The target is Protein unc-119 homolog B-A-like, from Neopterygii.

Target sequence: MEGQEETSAEEEYQTPTWESGVEQEEEMLVCEGVEDWNGFISGGATAGGAEQEEVVTEWRPGEPVGPQHVLRLNSYTKEYLCSLEDNIYNVNFSRFKIRDVVSGAVILDIKKHQPTEIQDIIELDTNRFIRYHFSPAFLTLREIGATLEFTVGSKALNRFRLIERHFFRNLLLKTFDFEIGFCIPHSRNTCEHIYCLPDLEPNIVEEMIGNPFETRSDSFYFVNNKLIMHHKAEYSFTAGMDPSSG

Starting minibinder sequence: RRFPIRRGTKQKLELPDGAEVFYDYLLYAEVTDETITLYFERDGFLFKAIVNLNDYSLLSFDLVEDEDELARFE

The predicted pose of the binder on its target:
Amino acid sequence: MEGQEETSAEEEYQTPTWESGVEQEEEMLVCEGVEDWNGFISGGATAGGAEQEEVVTEWRPGEPVGPQHVLRLNSYTKEYLCSLEDNIYNVNFSRFKIRDVVSGAVILDIKKHQPTEIQDIIELDTNRFIRYHFSPAFLTLREIGATLEFTVGSKALNRFRLIERHFFRNLLLKTFDFEIGFCIPHSRNTCEHIYCLPDLEPNIVEEMIGNPFETRSDSFYFVNNKLIMHHKAEYSFTAGMDPSSG
Amino acid sequence: RRFPIRRGTKQKLELPDGAEVFYDYLLYAEVTDETITLYFERDGFLFKAIVNLNDYSLLSFDLVEDEDELARFE
């Protein structure tokens, strides 16, 4: 039960995870996951309230999209829920790193300012979509540390929040909900958050490996509960596999 | 001591003047006529940073020891 007080200001200030392509040290524009943290899963109250229908049915341009709307979604979105112009805060992501917490090994480290070729960036609406190429071993990890670096324009971010939802086909795998909080104008912010990967049944893991890019995510960024950015990603788990003469 | 230590979480704020603030979790921010005050968890303790609202420079970063101030985050 809530709604009594104005959301306590800036609780749960955590930085989103950046999504990126797998092509080594490619400079890429990425947006990233939210971690479920410490009972932070406020959207859990609406769990299972979503309709069986896909959510694509009734959003109209100009209507506010808030966290409760996206937390009720029961499928991967078919269209973007906000426009590029909704990023009135000029948030720009500049680095994304993933490490395996247990081993410390760096799995992916992409820096925007490195002179590298851009790969797997899909130029639909200015890099709001990306494909990741991970090995099957990625799906065996328990915890990853995702580091995101971003800069803020001339307007402060009040209650910057990332909600990220992961699907395999029509199956919701995990929802991450991360309150980043207040961000200082003209600042550069670097955050690492620990993702606890879902326990998936072996047959689902096999299907995910066997069906590249049918695992997808929506990343929704909010300021004061108003959607300002929406990024989408697709995943393969076949990197490094030898398609032997099978 | 007052807050659980957040495992594996590291956060860095780089202000326009080049100042760097490291913390585990940002709890709260206040904006006044002349300053921005940020409250952080760091190693289980509460810290605050005071930032100049006009140029976003770091004015101070200190451990919070006052019990009344600490109680605000209970």

Every structure and binding effect here is computed rather than measured.

We begin with E14->P/Y25->K. In the starting binder, our first parent sequence, E14 sits in the first strand, where it rests against target R188, shares a backbone hydrogen bond with it, and lies near the like-charged target E149. Binder Y25, in the second strand, only grazes target E179. The pair is predicted to make the design bind far worse, and is dropped. No reliable pose emerges. Proline lacks an amide hydrogen and fits strands poorly, so it may disrupt the backbone pairing, though its effect cannot be separated from that of Y25->K.

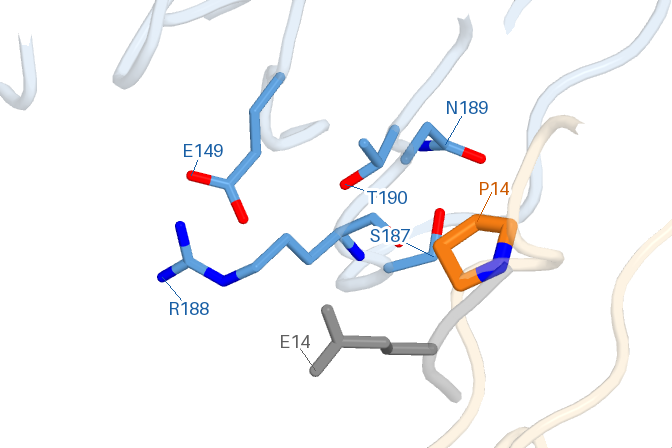
E14->P laid onto the parent's pose, with the old side chain gray, the new one orange, and target residues, including E149 and R188, blue. The close-ups each come from a single predicted structure, whose polar contacts are dashed; the text counts only contacts that most of the models share.

Q11->F changes a first-strand glutamine that leans on target C191. This variant is predicted to engage the target about as strongly as the parent sequence, so Q11 stays. The phenylalanine still meets C191. In a shifted pose, binder V51 reaches target I184 while binder L13 leaves it, and binder R7 loses its salt bridge to target E143. These gains and losses may cancel.

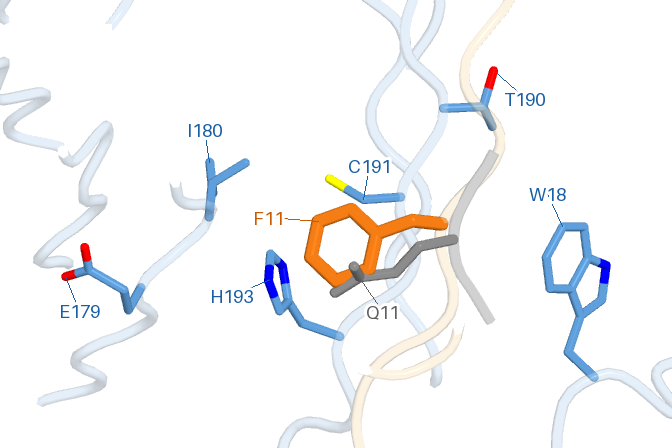
Q11->F, with the parent laid onto the new pose, near target W18, C191 and H193.

L27->H alters a second-strand leucine with no lasting target contact. The model suggests that it hinders recognition of the target, and L27 is kept. The pose moves, but histidine finds no steady partner either, so the contacts do not explain the loss.

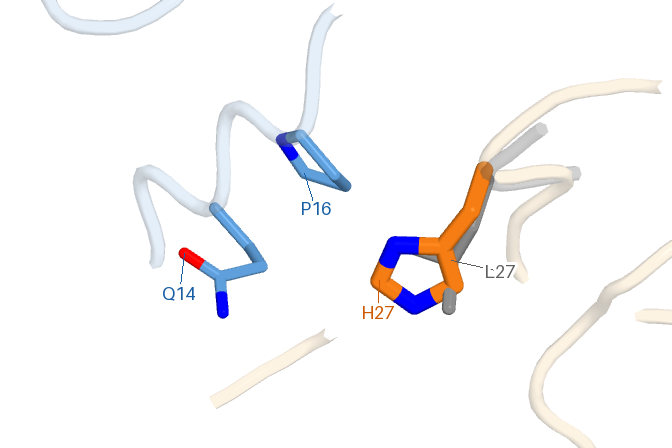
L27->H, with the parent laid onto the new pose, near target Q14 and P16.

R6->L/A29->Y combines a loop position that has no regular partner with a second-strand alanine that touches target F182. The computed verdict is neutral for binding, and neither mutation is kept. The binder adopts a different pose, with L6 brushing target F178 and Y29 still against F182. The larger ring seems tolerable, at least in this combination and arrangement.

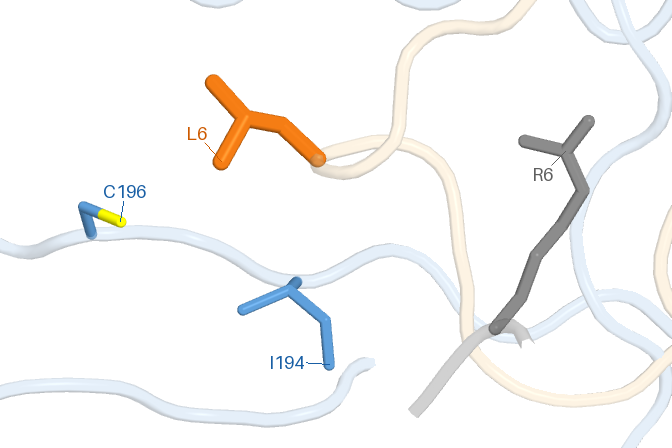
R6->L, with the parent laid onto the new pose, near target I194 and C196.

L26->V shortens a second-strand side chain that nestles against target Y13 and F182. The model says this weakens the interface, so the parent sequence stands. The pose shifts, and V26 has no consistent contact with the target. Valine branches close to the backbone and probably lacks the reach this position needs.

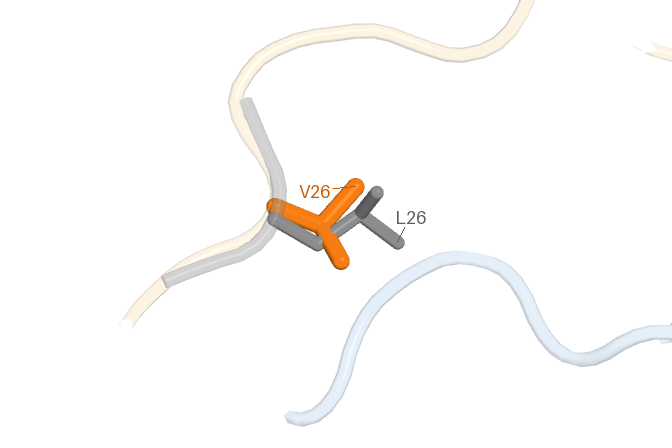
L26->V, with the parent laid onto the new pose and no target residue close enough to draw.

L26->Q replaces the same leucine, beside target Y13 and F182, with a longer, polar side chain. Against the parent sequence, predicted binding is stronger, and this variant becomes the new parent. In an adjusted pose, Q26 lies against target G181 and F182 and hydrogen bonds to the F182 backbone. Glutamine likely supplies the reach that valine lacks, plus an amide that can satisfy an exposed backbone group, which leucine's side chain cannot do.

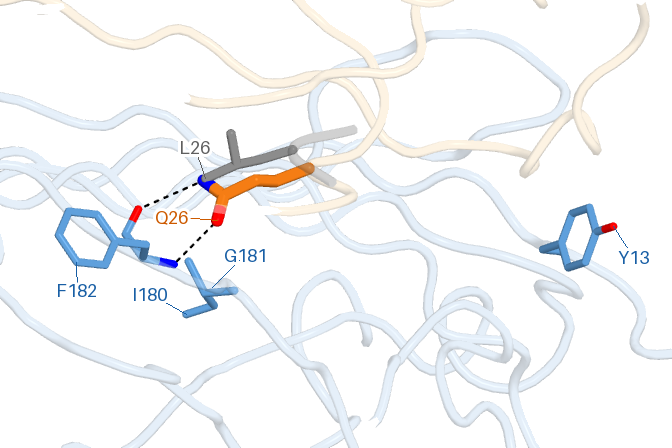
L26->Q beside target Y13, I180, G181 and F182.

Next comes K10->Q/L53->A. Binder K10, in the first strand, pairs through its backbone with target E192, while loop residue L53 makes no steady target contact. Together the mutations are predicted to make the design bind better, and both join Q26 in the parent sequence. Q10 keeps the backbone bond, and A53 also lacks a target partner. As the pose shifts, binder Q11 gains a hydrogen bond to the E192 backbone, and binder E14 is no longer close to target E149. Added bonding and reduced repulsion could explain the gain, but neither mutation can claim it alone.

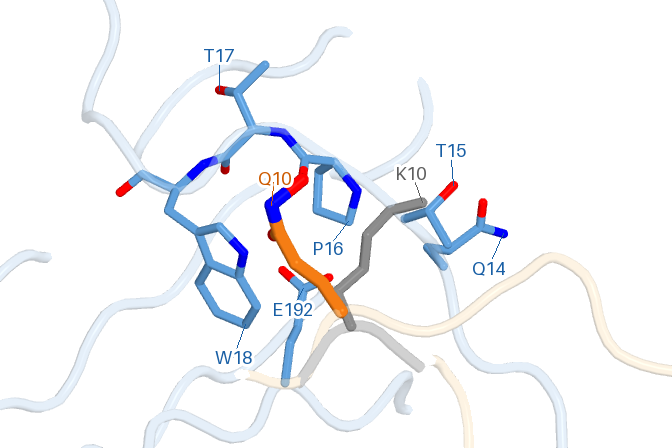
K10->Q, with the parent laid onto the new pose, near target P16, W18 and E192.

R7->N replaces the loop arginine that forms a salt bridge with target E143. The variant is expected to engage the target about as strongly as the parent sequence, and is set aside. N7 makes a backbone-to-backbone bond with target I194, but binder Q10 and Q11 lose their bonds to target E192, and binder E14 again approaches target E149. The shifted pose appears to trade one attachment for another.

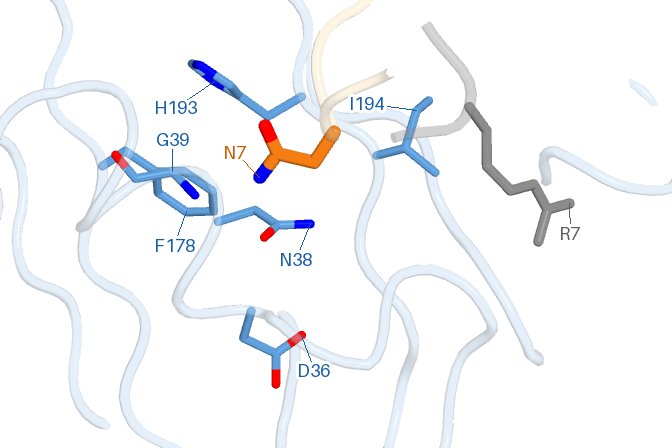
R7->N, with the parent laid onto the new pose, near target F178, H193 and I194.

Q11->H revisits a glutamine that now both touches target C191 and bonds to the target E192 backbone. The model suggests little effect on recognition, so Q11 remains. Histidine keeps the C191 contact without the hydrogen bond, while binder V51 settles against target I184. Either that bond is dispensable or the added packing may compensate.

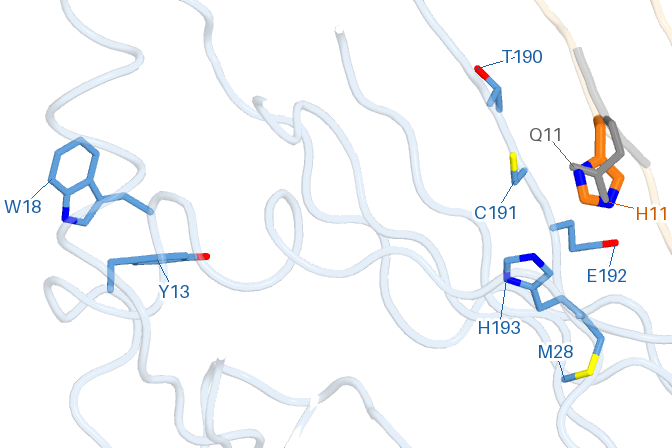
Q11->H beside target residues including C191, E192 and H193.

F22->Y adds a hydroxyl to a second-strand ring with no persistent target contact. The prediction comes back neutral for binding, and the parent sequence is unchanged. Tyrosine finds no lasting partner either, which probably explains why the hydroxyl matters so little.

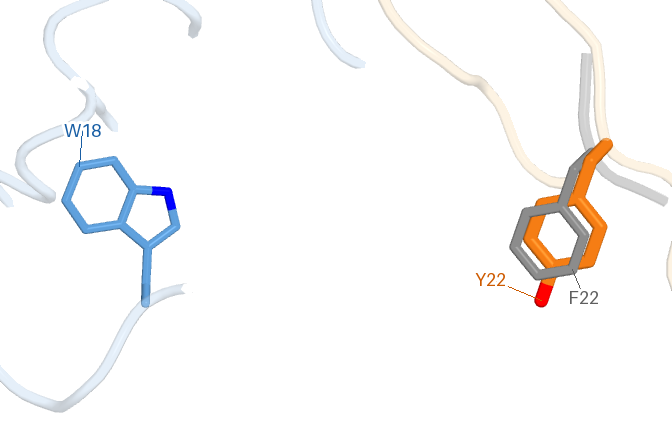
F22->Y with target W18.

R7->Y puts an aromatic ring in place of the arginine paired with target E143. The model says the interface is about as strong as before, and R7 stays. Y7 lies against target H193 and hydrogen bonds to the backbone of target E179, while binder Q10 loses its backbone bond to target E192. As with asparagine, new contacts seem to offset the missing salt bridge.

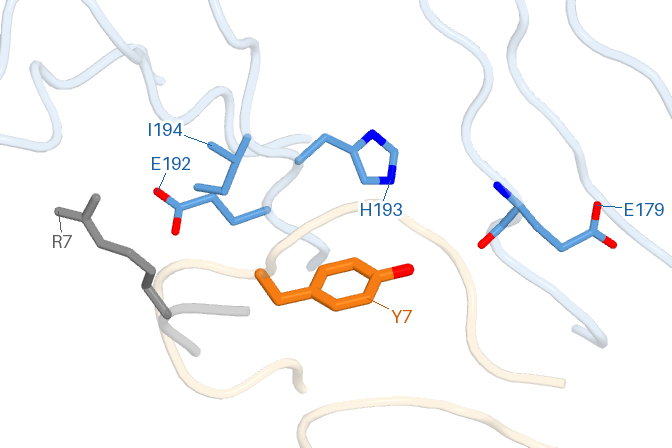
R7->Y, with the parent laid onto the new pose, near target E179, E192 and H193.

Q10->K/Q11->M changes neighbors that both hydrogen bond to the backbone of target E192, with Q11 also touching target C191. Compared with the parent sequence, predicted binding is equivalent, and the pair is not adopted. K10 retains the backbone bond and M11 the C191 contact. Binder G8 now pairs with the backbone of target I194, and binder T9 meets target F178. Those gains may be balanced by the loss of the R7 salt bridge and the return of binder E14 toward target E149.

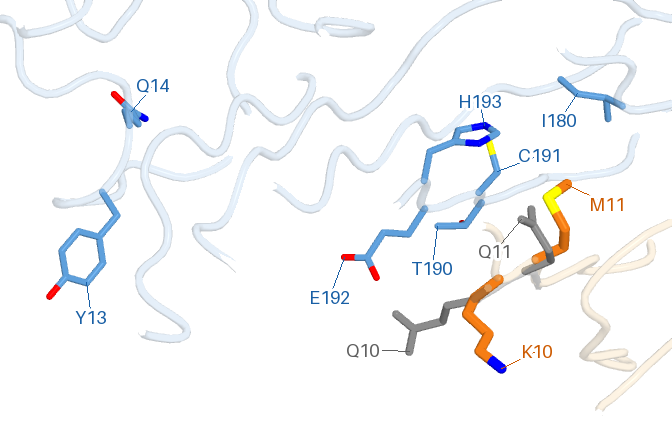
Q10->K/Q11->M beside target residues including T190, C191 and E192.

V31->L enlarges a second-strand side chain resting on target F182. The design is predicted to bind much as before, so V31 is kept. Leucine contacts the same ring in a shifted pose, suggesting that either aliphatic side chain covers it adequately.

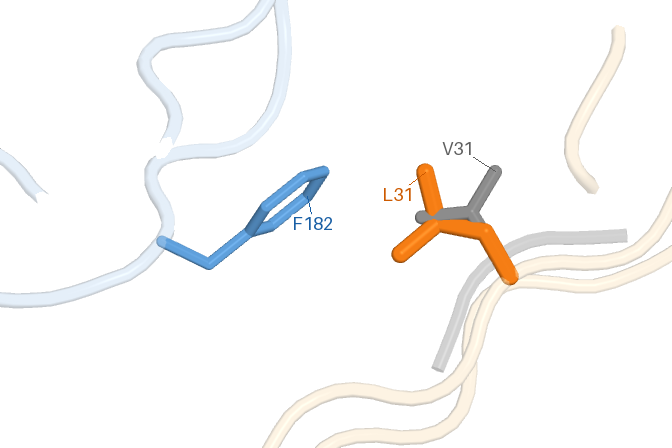
V31->L with target F182.

Q10->K/E41->V alters the backbone partner of target E192 along with a third-strand glutamate that has no stable target contact. In the model, this variant engages the target about as strongly as the parent sequence, which carries on. K10 holds the backbone bond, V41 gains no partner, and binder Q11 loses its bond to E192, again hinting that this bond is optional.

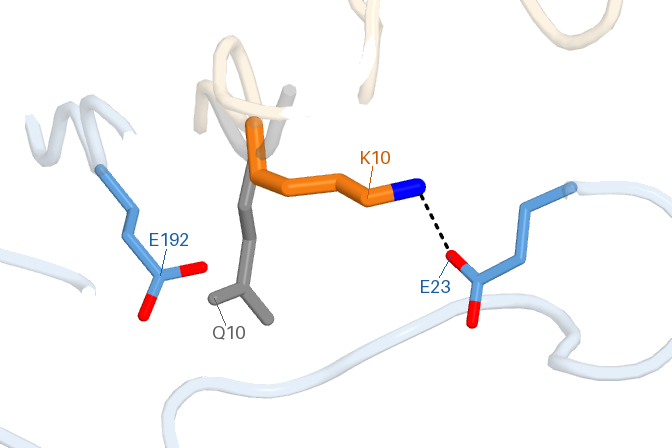
Q10->K from Q10->K/E41->V, with the parent laid onto the new pose, near target E23 and E192.

Q10->K/F40->L couples the same mutation opposite target E192 with one at a third-strand phenylalanine that lacks a regular target partner. The model suggests recognition is essentially unaffected, and neither is carried forward. K10 keeps its backbone bond and L40 stays unengaged. Binder G8 and V51 gain contacts with target I194 and I184 respectively, perhaps offsetting the lost Q11 bond and the renewed closeness of binder E14 to target E149. The repeated tolerance of K10 hints that L53->A mattered in the earlier pair, though no variant tests it alone.

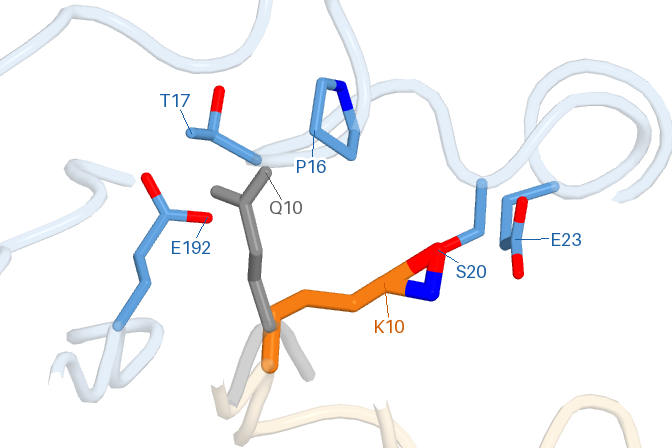
Q10->K from Q10->K/F40->L, with the parent laid onto the new pose, near target S20, E23 and E192.

The best design overall carries K10->Q/L26->Q/L53->A. It is predicted to bind far better than the start, with a confidently modelled interface.

Final sequence: RRFPIRRGTQQKLELPDGAEVFYDYQLYAEVTDETITLYFERDGFLFKAIVNANDYSLLSFDLVEDEDELARFE

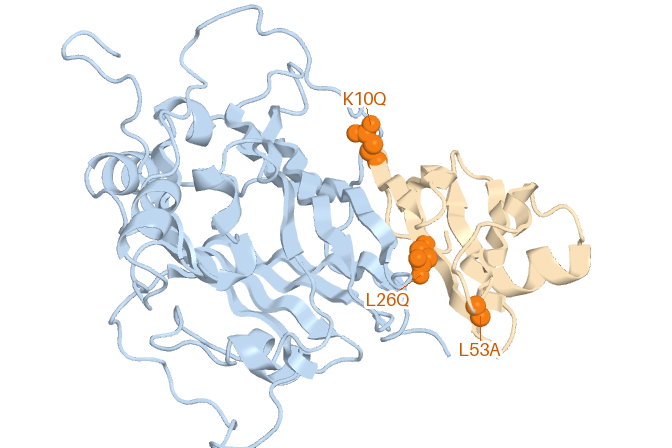
The final complex, with the target pale blue, the binder pale orange, and side chains that differ from the start as orange spheres.

For this target, the predictions favor a binder strand whose positions 10, 12 and 14 pair backbone to backbone with target E192, T190 and R188. Beside it, they favor hydrophobic cover for target F182 and I184, supplied by binder L13, L15, A29, V31, I36 and L38, with binder P16 and Y56 against target H186. At binder position 26, the preferred residue among those tried is glutamine, which both reaches F182 and bonds to its backbone.

There is latitude elsewhere in the binder: position 7 accepts arginine, asparagine or tyrosine, position 11 accepts varied side chains that touch target C191, and position 31 takes valine or leucine. The predictions favor keeping Q10 and A53, which arrived together. They disfavor a short valine at 26, histidine at 27 and, above all, a proline at 14 in the pairing strand combined with lysine at 25.